# Changes to an antibody Fv against adenine phosphoribosyltransferase

The target was an actinomycete adenine phosphoribosyltransferase: MSGPVGDAGAEVAATVSTGMRDVQDFPLPGVLFKDISPLLADPQAFGMAVRALADAARAAGGVDLVSGVEARGFVLAAALANELNCGLVLVRKAGKLPPPTVTREYQLEYGTAVLEVPLGVLDGRRVYVVDDVLATGGTLAAATQLLTEAGAEISGTGVLLEIGFLNGRAALSGLSGSSGPRVTALLRV

The starting binder was an antibody Fv: VH: EVKLEESGGGLVQPGGSMKLSCVASGFTFKLIHMNWVRQSPEKGLDWVAEINPPEDNSVTHYAESVKGRFTISRDDSKNSVYLQMNNLRPEDTGIYYCTPFNGYIAYWGQGTLVTVSA VL: DVVMTQTPLSLPVSLGDQASISCRSSQSVVFVSGSNGLHWFLQKPGQSPKLLIYKASNRASGVPERFSGSGSGTDFTLKISRVEAEDLGVYFCSQTAKKPYTFGGGTKLEIK

Co-folded model of the target and the binder:
């Protein structure tokens, strides 16, 4: 194994790796937070990451909507939807979308999350889901389940970083309706 | 080092009210779900309430045994969480702990004793 | 609600013995991610609970290697390979995978 590894090639993995900052003990002691602010602030790195995610989304067989989870997932989802020239749907915490919504409560590792999506806009649509980090996969699994319940067909999932030992890919296994997960990670650590 | 200091407990008659406070330090309080958990010899450890961070609209959840009587709140400028307890019953007696939550309850303070008795 | 059943309720041991404590949940206590939402605490006399094991098998910082956790889904075990005097007290399991969060009734580890 030589250098950064990821699903979109070594150059993309190296770029994402350089644009990530580790913040130890944030927000609690023992937690390692992955800060993507340097990547977002670098126009070449950000553009490369978005293009790599767009390539992955196109390879997944077509995308009607990109979806992102609040809050950093929104940034990536908006950039990706624009790159793909397709629509955007947001997965929000409860009470932030006007009704009618599909709303579900999920118990995640960091606490209870109540998530919602708009009712009636996802039925039969192919949705590509993005977020910044795939850690345990709980948030993305919850978002994927919610989108599917609201009528979406999940075409795949894209992230900047996968933390491999947390086994987040397993959490997403089978949720997209494939025999294997269609998860793309630009950097795996 | 995470520090949690609960206060405000004491003796109160049934039907009375009491407000507990907890001051936290050693972590980024405004990003963390906070909980109250109580312990009594009769019932053991018993989860009471949770409040989400402000970015999650400070959504609250309560155990059924306290719903409608207890209110959890937070003041993120003071790194503090509170528990307003109304219409207290003898079964509310116990040591009350405030705890930060990150998938499990790793940190516990000394607690504050609430005794509900005539 | 998820009921957490610990066995035994009292566990007398001699120092140096192996100890094993069981926790069984009435429902699967797995997070959406598939990880186990089952944790172990020790409460020594006059003290607050302290975390020993989180997510079934991960030792908390500063916890000696003689403590180990195992299991998944509904059946979990805490083992102490060689009991020392500072290990005496009440052990609790706890689940955080489903609201309301619930706790086992405790296992008192004590000298014969």
């Amino acid at each position: 194994m030589s250098g950064p590894v990821g699903d979109a090639g070594a150059e993309v993995a190296a770029t994402v790796s350089t644009g990530m900052r580790d913040v130890q003990d944030f927000p609690l002691p023992g937690v390692l937070f992955k800060d993507i602010s340097p990547l977002l602030a670098d126009p070449q790195a950000f553009g490369m990451a978005v293009r790599a995610l767009a390539d992955a989304a196109r390879a997944a067989g077509g995308v009607d909507l990109v979806s992102g989870v609040e809050a950093r997932g929104f940034v990536l989802a908006a950039a990706l939807a624009n790159e793909l020239n397709c629509g955007l749907v947001l997965v929000r915490k409860a009470g932030k979308l006007p009704p009618p919504t599909v709303t579900r409560e999920y118990q995640l590792e960091y606490g209870t999350a109540v998530l919602e999506v708009p009712l009636g806009v996802l039925d039969g649509r192919r949705v590509y889901v993005v977020d910044d980090v795939l850690a345990t996969g709980g948030t993305l699994a919850a978002a994927t389940q919610l989108l599917t319940e609201a009528g979406a067909e999940i075409s795949g999932t894209g992230v900047l970083l996968e933390i491999g030992f947390l086994n987040g890919r397993a959490a997403l296994s089978g949720l997209s309706g494939s025999s294997g997960p269609r998860v793309t990670a630009l950097l795996r650590v | 080092e995470v520090k949690l200091e609960e206060s405000g407990g004491g003796l109160v008659q049934p039907g009375g009210s009491m407000k507990l406070s907890c001051v936290a330090s050693g972590f980024t309080f405004k990003l963390i779900h906070m909980n109250w958990v109580r312990q009594s010899p009769e019932k053991g450890l018993d989860w009471v309430a949770e409040i989400n961070p402000p970015e999650d609209n400070s959504v609250t959840h309560y155990a059924e045994s306290v719903k409608g009587r207890f209110t959890i709140s937070r003041d993120d400028s003071k790194n503090s969480v509170y528990l307003q307890m109304n219409n207290l019953r003898p079964e509310d007696t116990g040591i009350y702990y405030c705890t930060p939550f990150n998938g499990y309850i790793a940190y516990w303070g000394q607690g504050t004793l609430v005794t509900v008795s005539a | 609600d998820v009921v957490m059943t610990q066995t035994p309720l009292s566990l007398p041991v001699s120092l140096g013995d192996q100890a094993s404590i069981s926790c069984r949940s009435s429902q699967s206590v797995v997070f959406v991610s598939g990880s186990n939402g089952l944790h172990w605490f020790l409460q020594k006399p006059g003290q607050s609970p302290k975390l020993l094991i989180y997510k079934a098998s991960n030792r908390a910082s500063g916890v000696p290697e003689r403590f180990s956790g195992s299991g998944s889904g509904t059946d979990f075990t805490l083992k102490i390979s060689r009991v020392e005097a500072e290990d005496l007290g009440v052990y609790f399991c706890s689940q955080t995978a489903k609201k309301p969060y619930t706790f086992g009734g405790g296992t008192k580890l004590e000298i014969k």

The site centred on a target loop running from Leu108 to Gly111, flanked by strand residues Gln107 and Thr112. Around it lay a second loop, Phe26 to Pro29, the stretch from Lys93 to Lys96, and a helix bearing Gly138, Ala141 and Ala142.

Binder residues carry the prefix H: (heavy chain) or L: (light chain) and are numbered sequentially along each chain, not by an antibody convention. Target residues have no prefix. All structures and binding effects here were computed, not measured. Each trial was compared with the working design, the best obtained up to then.

## Trial 1: H:N102T

H:Asn102, in CDR-H3, lay against Leu28. With H:N102T, the binder was predicted to grip the target more tightly, and this became the working design. Threonine kept the contact, and H:Glu55 gained a salt bridge to Lys93. The threonine methyl group may have suited a leucine neighbour better than an amide did.

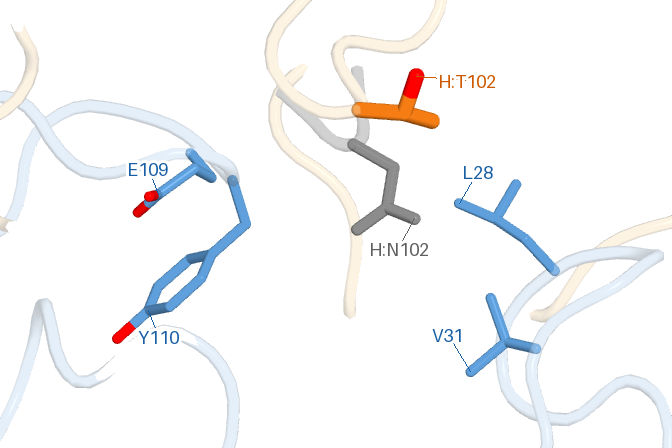
H:N102T near Leu28 and Glu109, with the old side chain gray, the new one orange and target residues blue. Only one of the repeated predictions is pictured each time, with dashes for its possible hydrogen bonds; some don't hold up in repeat predictions, and the text doesn't count them.

## Trial 2: H:E55G

H:Glu55, in CDR-H2, made that salt bridge and used its backbone to hydrogen-bond with Lys96. H:E55G was computed to be roughly binding-neutral and was not adopted. Glycine kept only the backbone bond. The salt bridge apparently added little, perhaps because H:Asp56 also paired with Lys93.

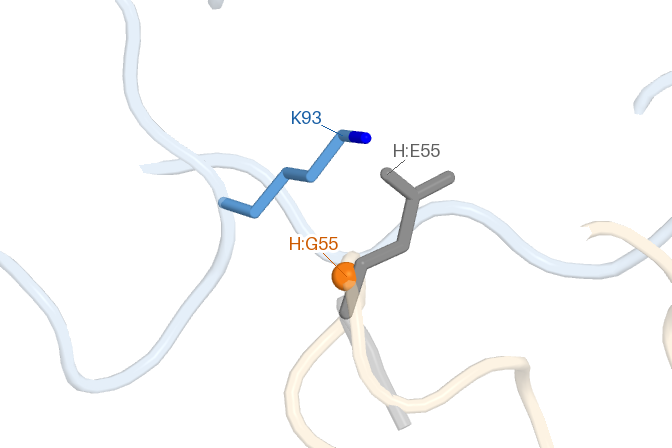
H:E55G beside Lys93.

## Trial 3: L:Y101N

L:Tyr101, in CDR-L3, both packed against Gln107 and hydrogen-bonded to it. Checked in silico, L:Y101N looked like a downgrade, so tyrosine stayed. Asparagine still made a hydrogen bond, and H:Glu50 gained one to the Thr112 backbone, but the packing vanished. Polar contacts seemingly could not replace the ring's surface.

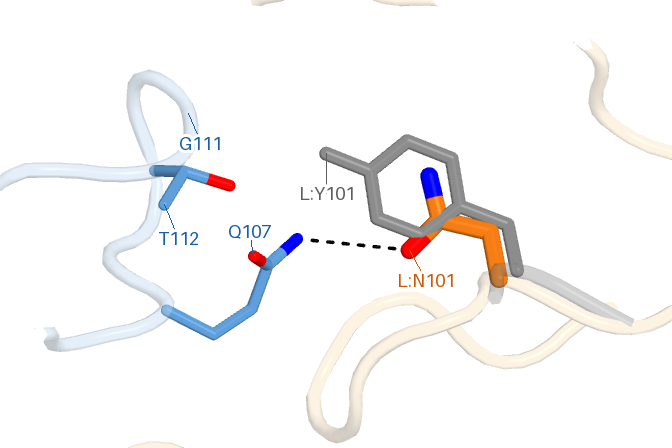
L:Y101N with Gln107, Gly111 and Thr112.

## Trial 4: H:I32W/L:V32L/L:K55N

H:Ile32 (CDR-H1) touched Pro27 and Leu28, L:Val32 (CDR-L1) touched Tyr106, Leu108 and Gly138, and L:Lys55 (CDR-L2) rested on Glu109. With all three changed, the target was expected to find the binder a far looser partner, and the set was dropped.

L:Leu32 met Tyr106, Ala141 and Ala142, while L:Asn55 made no lasting contact. H:Trp32 touched only Leu28, H:Thr28 lost its packing and backbone bond with Pro27, and H:Leu31 left Phe26. The bulky indole may have displaced CDR-H1, though no change was tested alone.

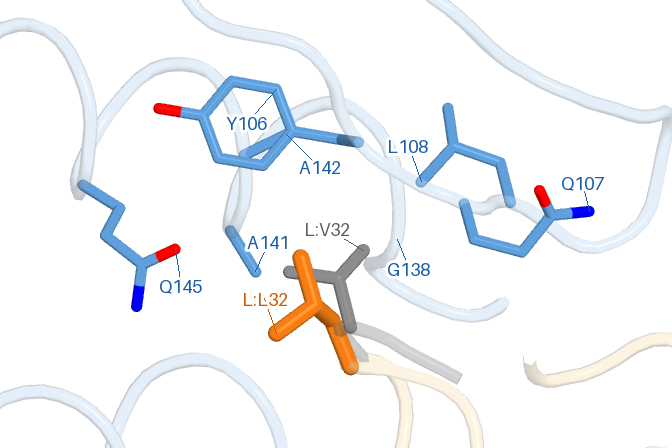
L:V32L among Tyr106, Leu108, Gly138, Ala141 and Ala142.

## Trial 5: H:N57S/H:F101Y/L:Y101T

H:Asn57 (CDR-H2) hydrogen-bonded to the Ala94 backbone, H:Phe101 (CDR-H3) covered Tyr110 and Gly111, and L:Tyr101 held Gln107. The combined changes yielded a binder predicted to grip far less firmly, and none was kept. The complex could not be modelled reliably, leaving no contacts to interpret. Trial 3 suggested that removing the L:Tyr101 ring contributed.

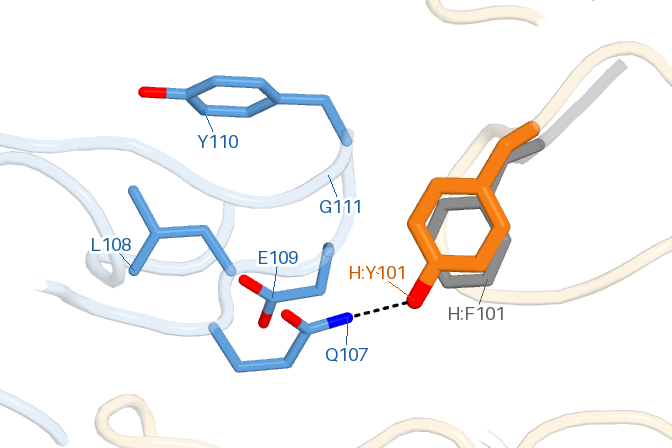
H:F101Y beside the stretch from Gln107 to Gly111.

## Trial 6: L:V32T

L:Val32 sat among Tyr106, Leu108 and Gly138. Under L:V32T, predicted binding was essentially preserved, and valine remained. Threonine packed against Leu108, Ala141 and Ala142 and made two hydrogen bonds to the Gln107 backbone. These may only have repaid the cost of burying a hydroxyl in nonpolar surroundings.

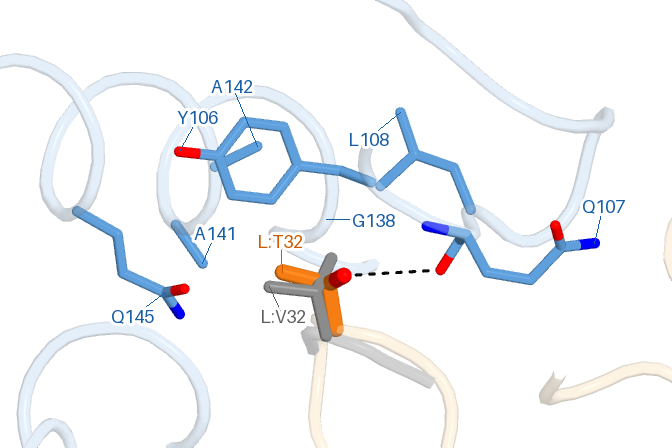
L:V32T with Gln107, Leu108, Ala141 and Ala142.

## Trial 7: L:V32I

The same valine, touching Tyr106, Leu108 and Gly138, was lengthened by one carbon. With L:V32I, the binder was expected to hold the target more tightly, and the change was carried forward. Isoleucine gave up Leu108 but spanned Tyr106, Gly138, Ala141 and Ala142. Glycine and alanine leave room on a helix face, which the larger branched hydrocarbon probably filled better.

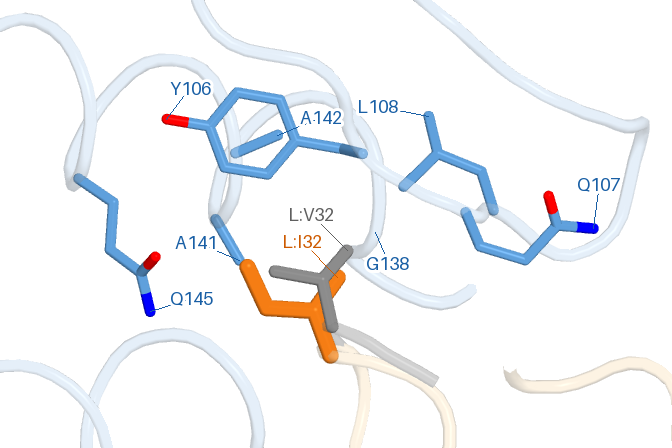
L:V32I with Tyr106, Gly138, Ala141 and Ala142.

## Trial 8: H:F27L

H:Phe27, in CDR-H1, packed against Leu28. H:F27L was a predicted loss for binding and was set aside. Leucine touched the same residue, so the contacts did not explain the result. The ring may have offered more surface or supported the shape of its own loop.

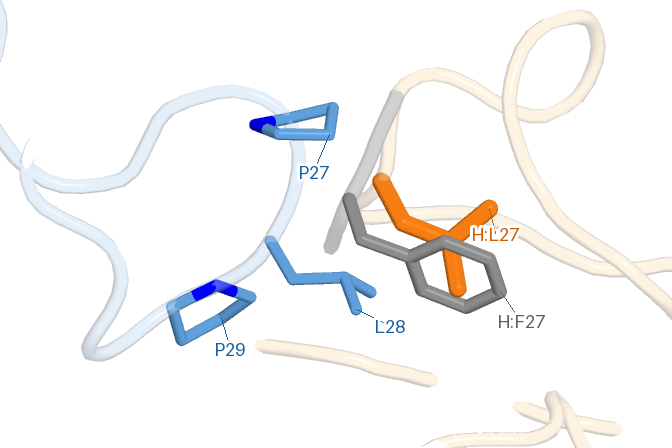
H:F27L beside Pro27, Leu28 and Pro29.

## Trial 9: H:S58Y/H:Y104L/L:K99L

H:Ser58 (CDR-H2) and H:Tyr104 (CDR-H3) had no persistent target contacts, while L:Lys99 (CDR-L3) hydrogen-bonded to Thr112. In silico the trio looked like an upgrade, and all three entered the working design.

L:Leu99 packed against Thr112, which gained a hydrogen bond from H:Asn52. Neither new heavy-chain residue settled on the target. Threonine offers both a methyl and a hydroxyl, so nonpolar and polar partners may have complemented each other, but indirect effects of the heavy-chain changes could not be excluded.

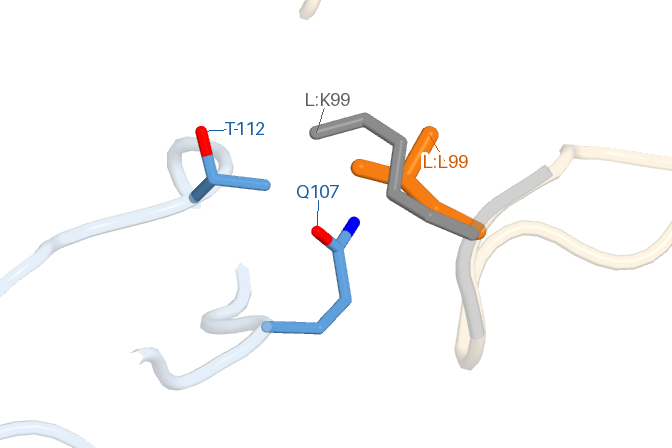
L:K99L near Gln107 and Thr112.

## Trial 10: L:S33L

L:Ser33, in CDR-L1, hydrogen-bonded to Glu109 and touched Thr136. L:S33L was predicted to make the Fv a much looser partner and was discarded. Leucine lay instead against Gly137, Ala141 and Ala171. L:Lys55 gained a salt bridge to Glu109, but H:Asn52 lost its bond to the Thr112 backbone. The position apparently needed a small hydrogen-bond donor more than added hydrophobic surface.

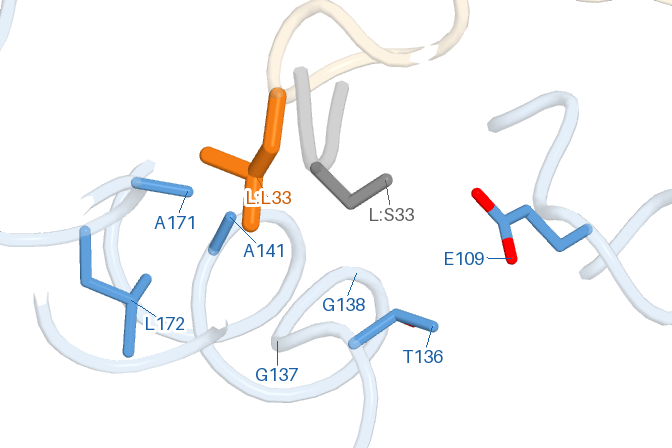
L:S33L with Glu109, Thr136, Gly137, Ala141 and Ala171.

## Trial 11: H:H33F

H:His33, in CDR-H1, packed against Tyr110 and Gly111 and hydrogen-bonded to the backbones of Tyr110 and Thr112. H:H33F gave a binder computed to grip less firmly, so histidine stayed. Phenylalanine packed against all three residues but made neither bond, and H:Asn52 again lost the Thr112 backbone. A ring without nitrogens probably left those backbone groups unsatisfied.

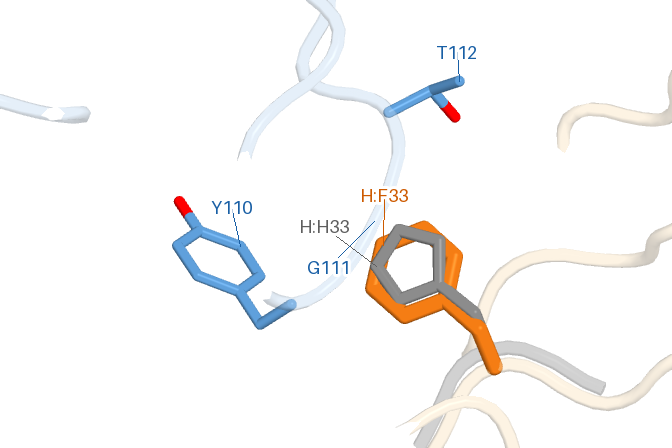
H:H33F against Tyr110, Gly111 and Thr112.

## Trial 12: L:L99Y

L:Leu99 rested on Thr112. Predicted binding was impaired under L:L99Y, and leucine was retained. Tyrosine left Thr112 and only grazed Gln107, while L:Phe31 lost its own contact with Gln107. The rigid ring seemed a poorer fit for the space and may have disturbed CDR-L1.

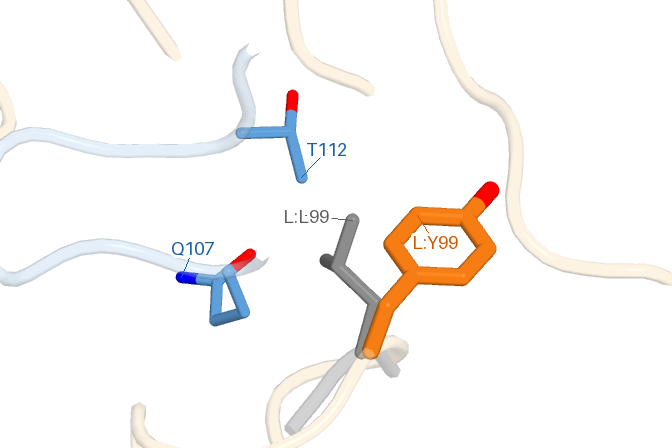
L:L99Y near Gln107 and Thr112.

## Trial 13: L:F31K

L:Phe31, in CDR-L1, lay across Gln107, Leu108 and Glu109. With L:F31K, the modelled grip was far looser, and the change was rejected. Both L:Lys31 and L:Lys55 formed salt bridges to Glu109, but the ring's packing was gone. So were the bonds from H:Asn52 to the Thr112 backbone and from the L:Thr96 backbone to Gln107. Charge pairing apparently could not replace a broad, flat contact.

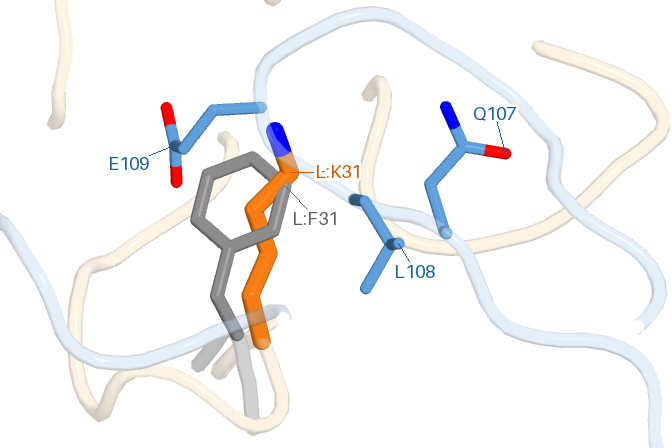
L:F31K with Gln107, Leu108 and Glu109.

## Trial 14: L:Y101F

L:Tyr101 still supplied packing and a hydrogen bond to Gln107. L:Y101F, which removed only its hydroxyl, was a computed loss for binding and was not kept. Phenylalanine retained the packing without the bond, mirroring asparagine in trial 3. Together the two trials implied that Gln107 was best served by both.

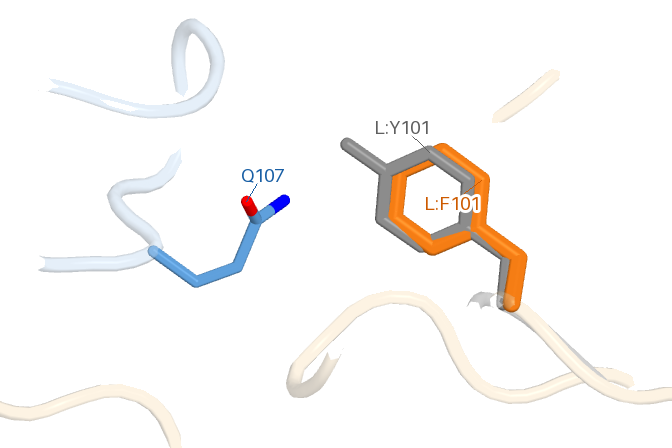
L:Y101F beside Gln107.

## Trial 15: H:T28S/H:H33F/L:I32E

H:Thr28 (CDR-H1) touched Phe26 and Pro27, making a backbone-to-backbone bond with the latter. H:His33 engaged Tyr110 to Thr112, and L:Ile32 lay between Tyr106 and the helix. In silico these changes looked like a large downgrade, and the working design stood. No dependable complex emerged. H:H33F had already been unfavourable alone, and a carboxylate among nonpolar residues plausibly added to the cost.

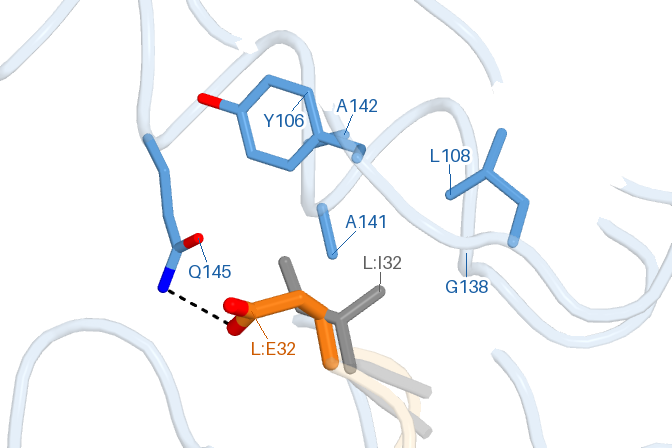
L:I32E among Tyr106, Gly138, Ala141 and Ala142.

## Trial 16: H:I32W/H:F101W/H:G103A

H:Ile32 touched Pro27 and Leu28, H:Phe101 covered Tyr110 and Gly111, and H:Gly103 (CDR-H3) made a backbone-to-backbone bond with Glu109. Enlarging all three was predicted to leave the target a much looser partner, and the set was dropped.

H:Trp101 packed against Glu109 and Tyr110 and bonded to the Glu109 backbone, but H:Ala103 had no stable contact. H:Val2 left Pro29. As in trial 4, H:Trp32 touched only Leu28 and H:Thr28 lost Pro27. The repetition cast suspicion on H:I32W without isolating it.

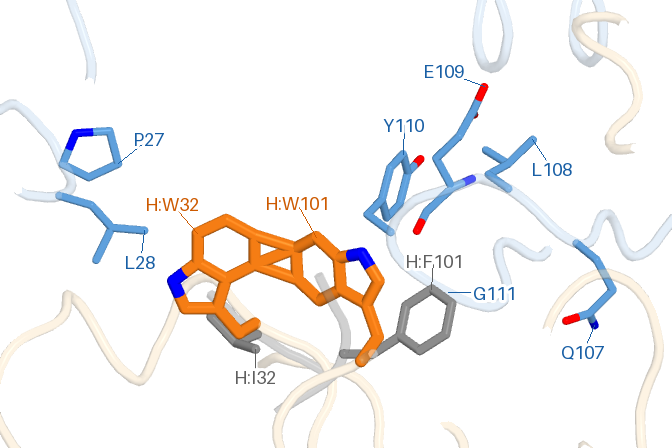
H:F101W and H:I32W with Pro27, Leu28, Glu109 and Tyr110.

## The final design

The best design came from trial 9 and carried H:S58Y/H:N102T/H:Y104L/L:V32I/L:K99L: VH: EVKLEESGGGLVQPGGSMKLSCVASGFTFKLIHMNWVRQSPEKGLDWVAEINPPEDNYVTHYAESVKGRFTISRDDSKNSVYLQMNNLRPEDTGIYYCTPFTGLIAYWGQGTLVTVSA VL: DVVMTQTPLSLPVSLGDQASISCRSSQSVVFISGSNGLHWFLQKPGQSPKLLIYKASNRASGVPERFSGSGSGTDFTLKISRVEAEDLGVYFCSQTAKLPYTFGGGTKLEIK

It was predicted to bind far better than the starting Fv, with moderate confidence in the modelled interface.

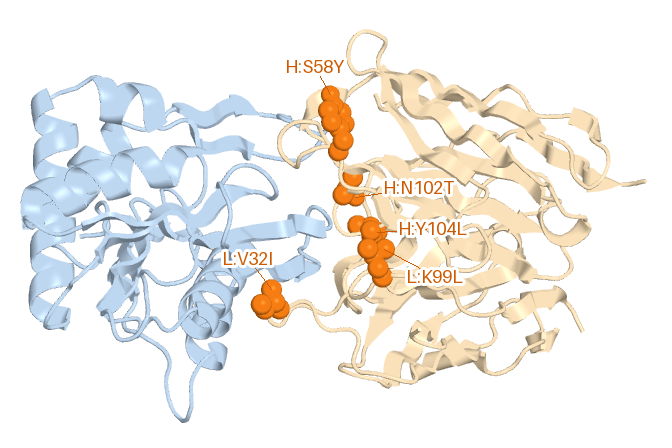
The final complex, target pale blue and binder pale orange, with side chains that differ from the start as orange spheres.

## What the target wanted from a binder

Along Gln107 to Thr112, the predictions favoured close packing combined with specific hydrogen bonds. L:Phe31 supplied a flat ring, L:Tyr101 a ring and a hydroxyl, H:His33 a ring able to bond to backbone, and L:Ser33 a small donor for Glu109. Leucine suited L:99 better than tyrosine, though its advantage over lysine was never isolated.

At the edges, they favoured isoleucine at L:32 against the helix, and phenylalanine at H:27 and threonine at H:102 against Leu28. The H:Glu55 side chain appeared dispensable.

The predictions argued against trading aromatic packing for charge, or replacing the hydrogen-bonding side chains around the central loop with purely nonpolar ones. Less certainly, they also argued against tryptophan at H:32.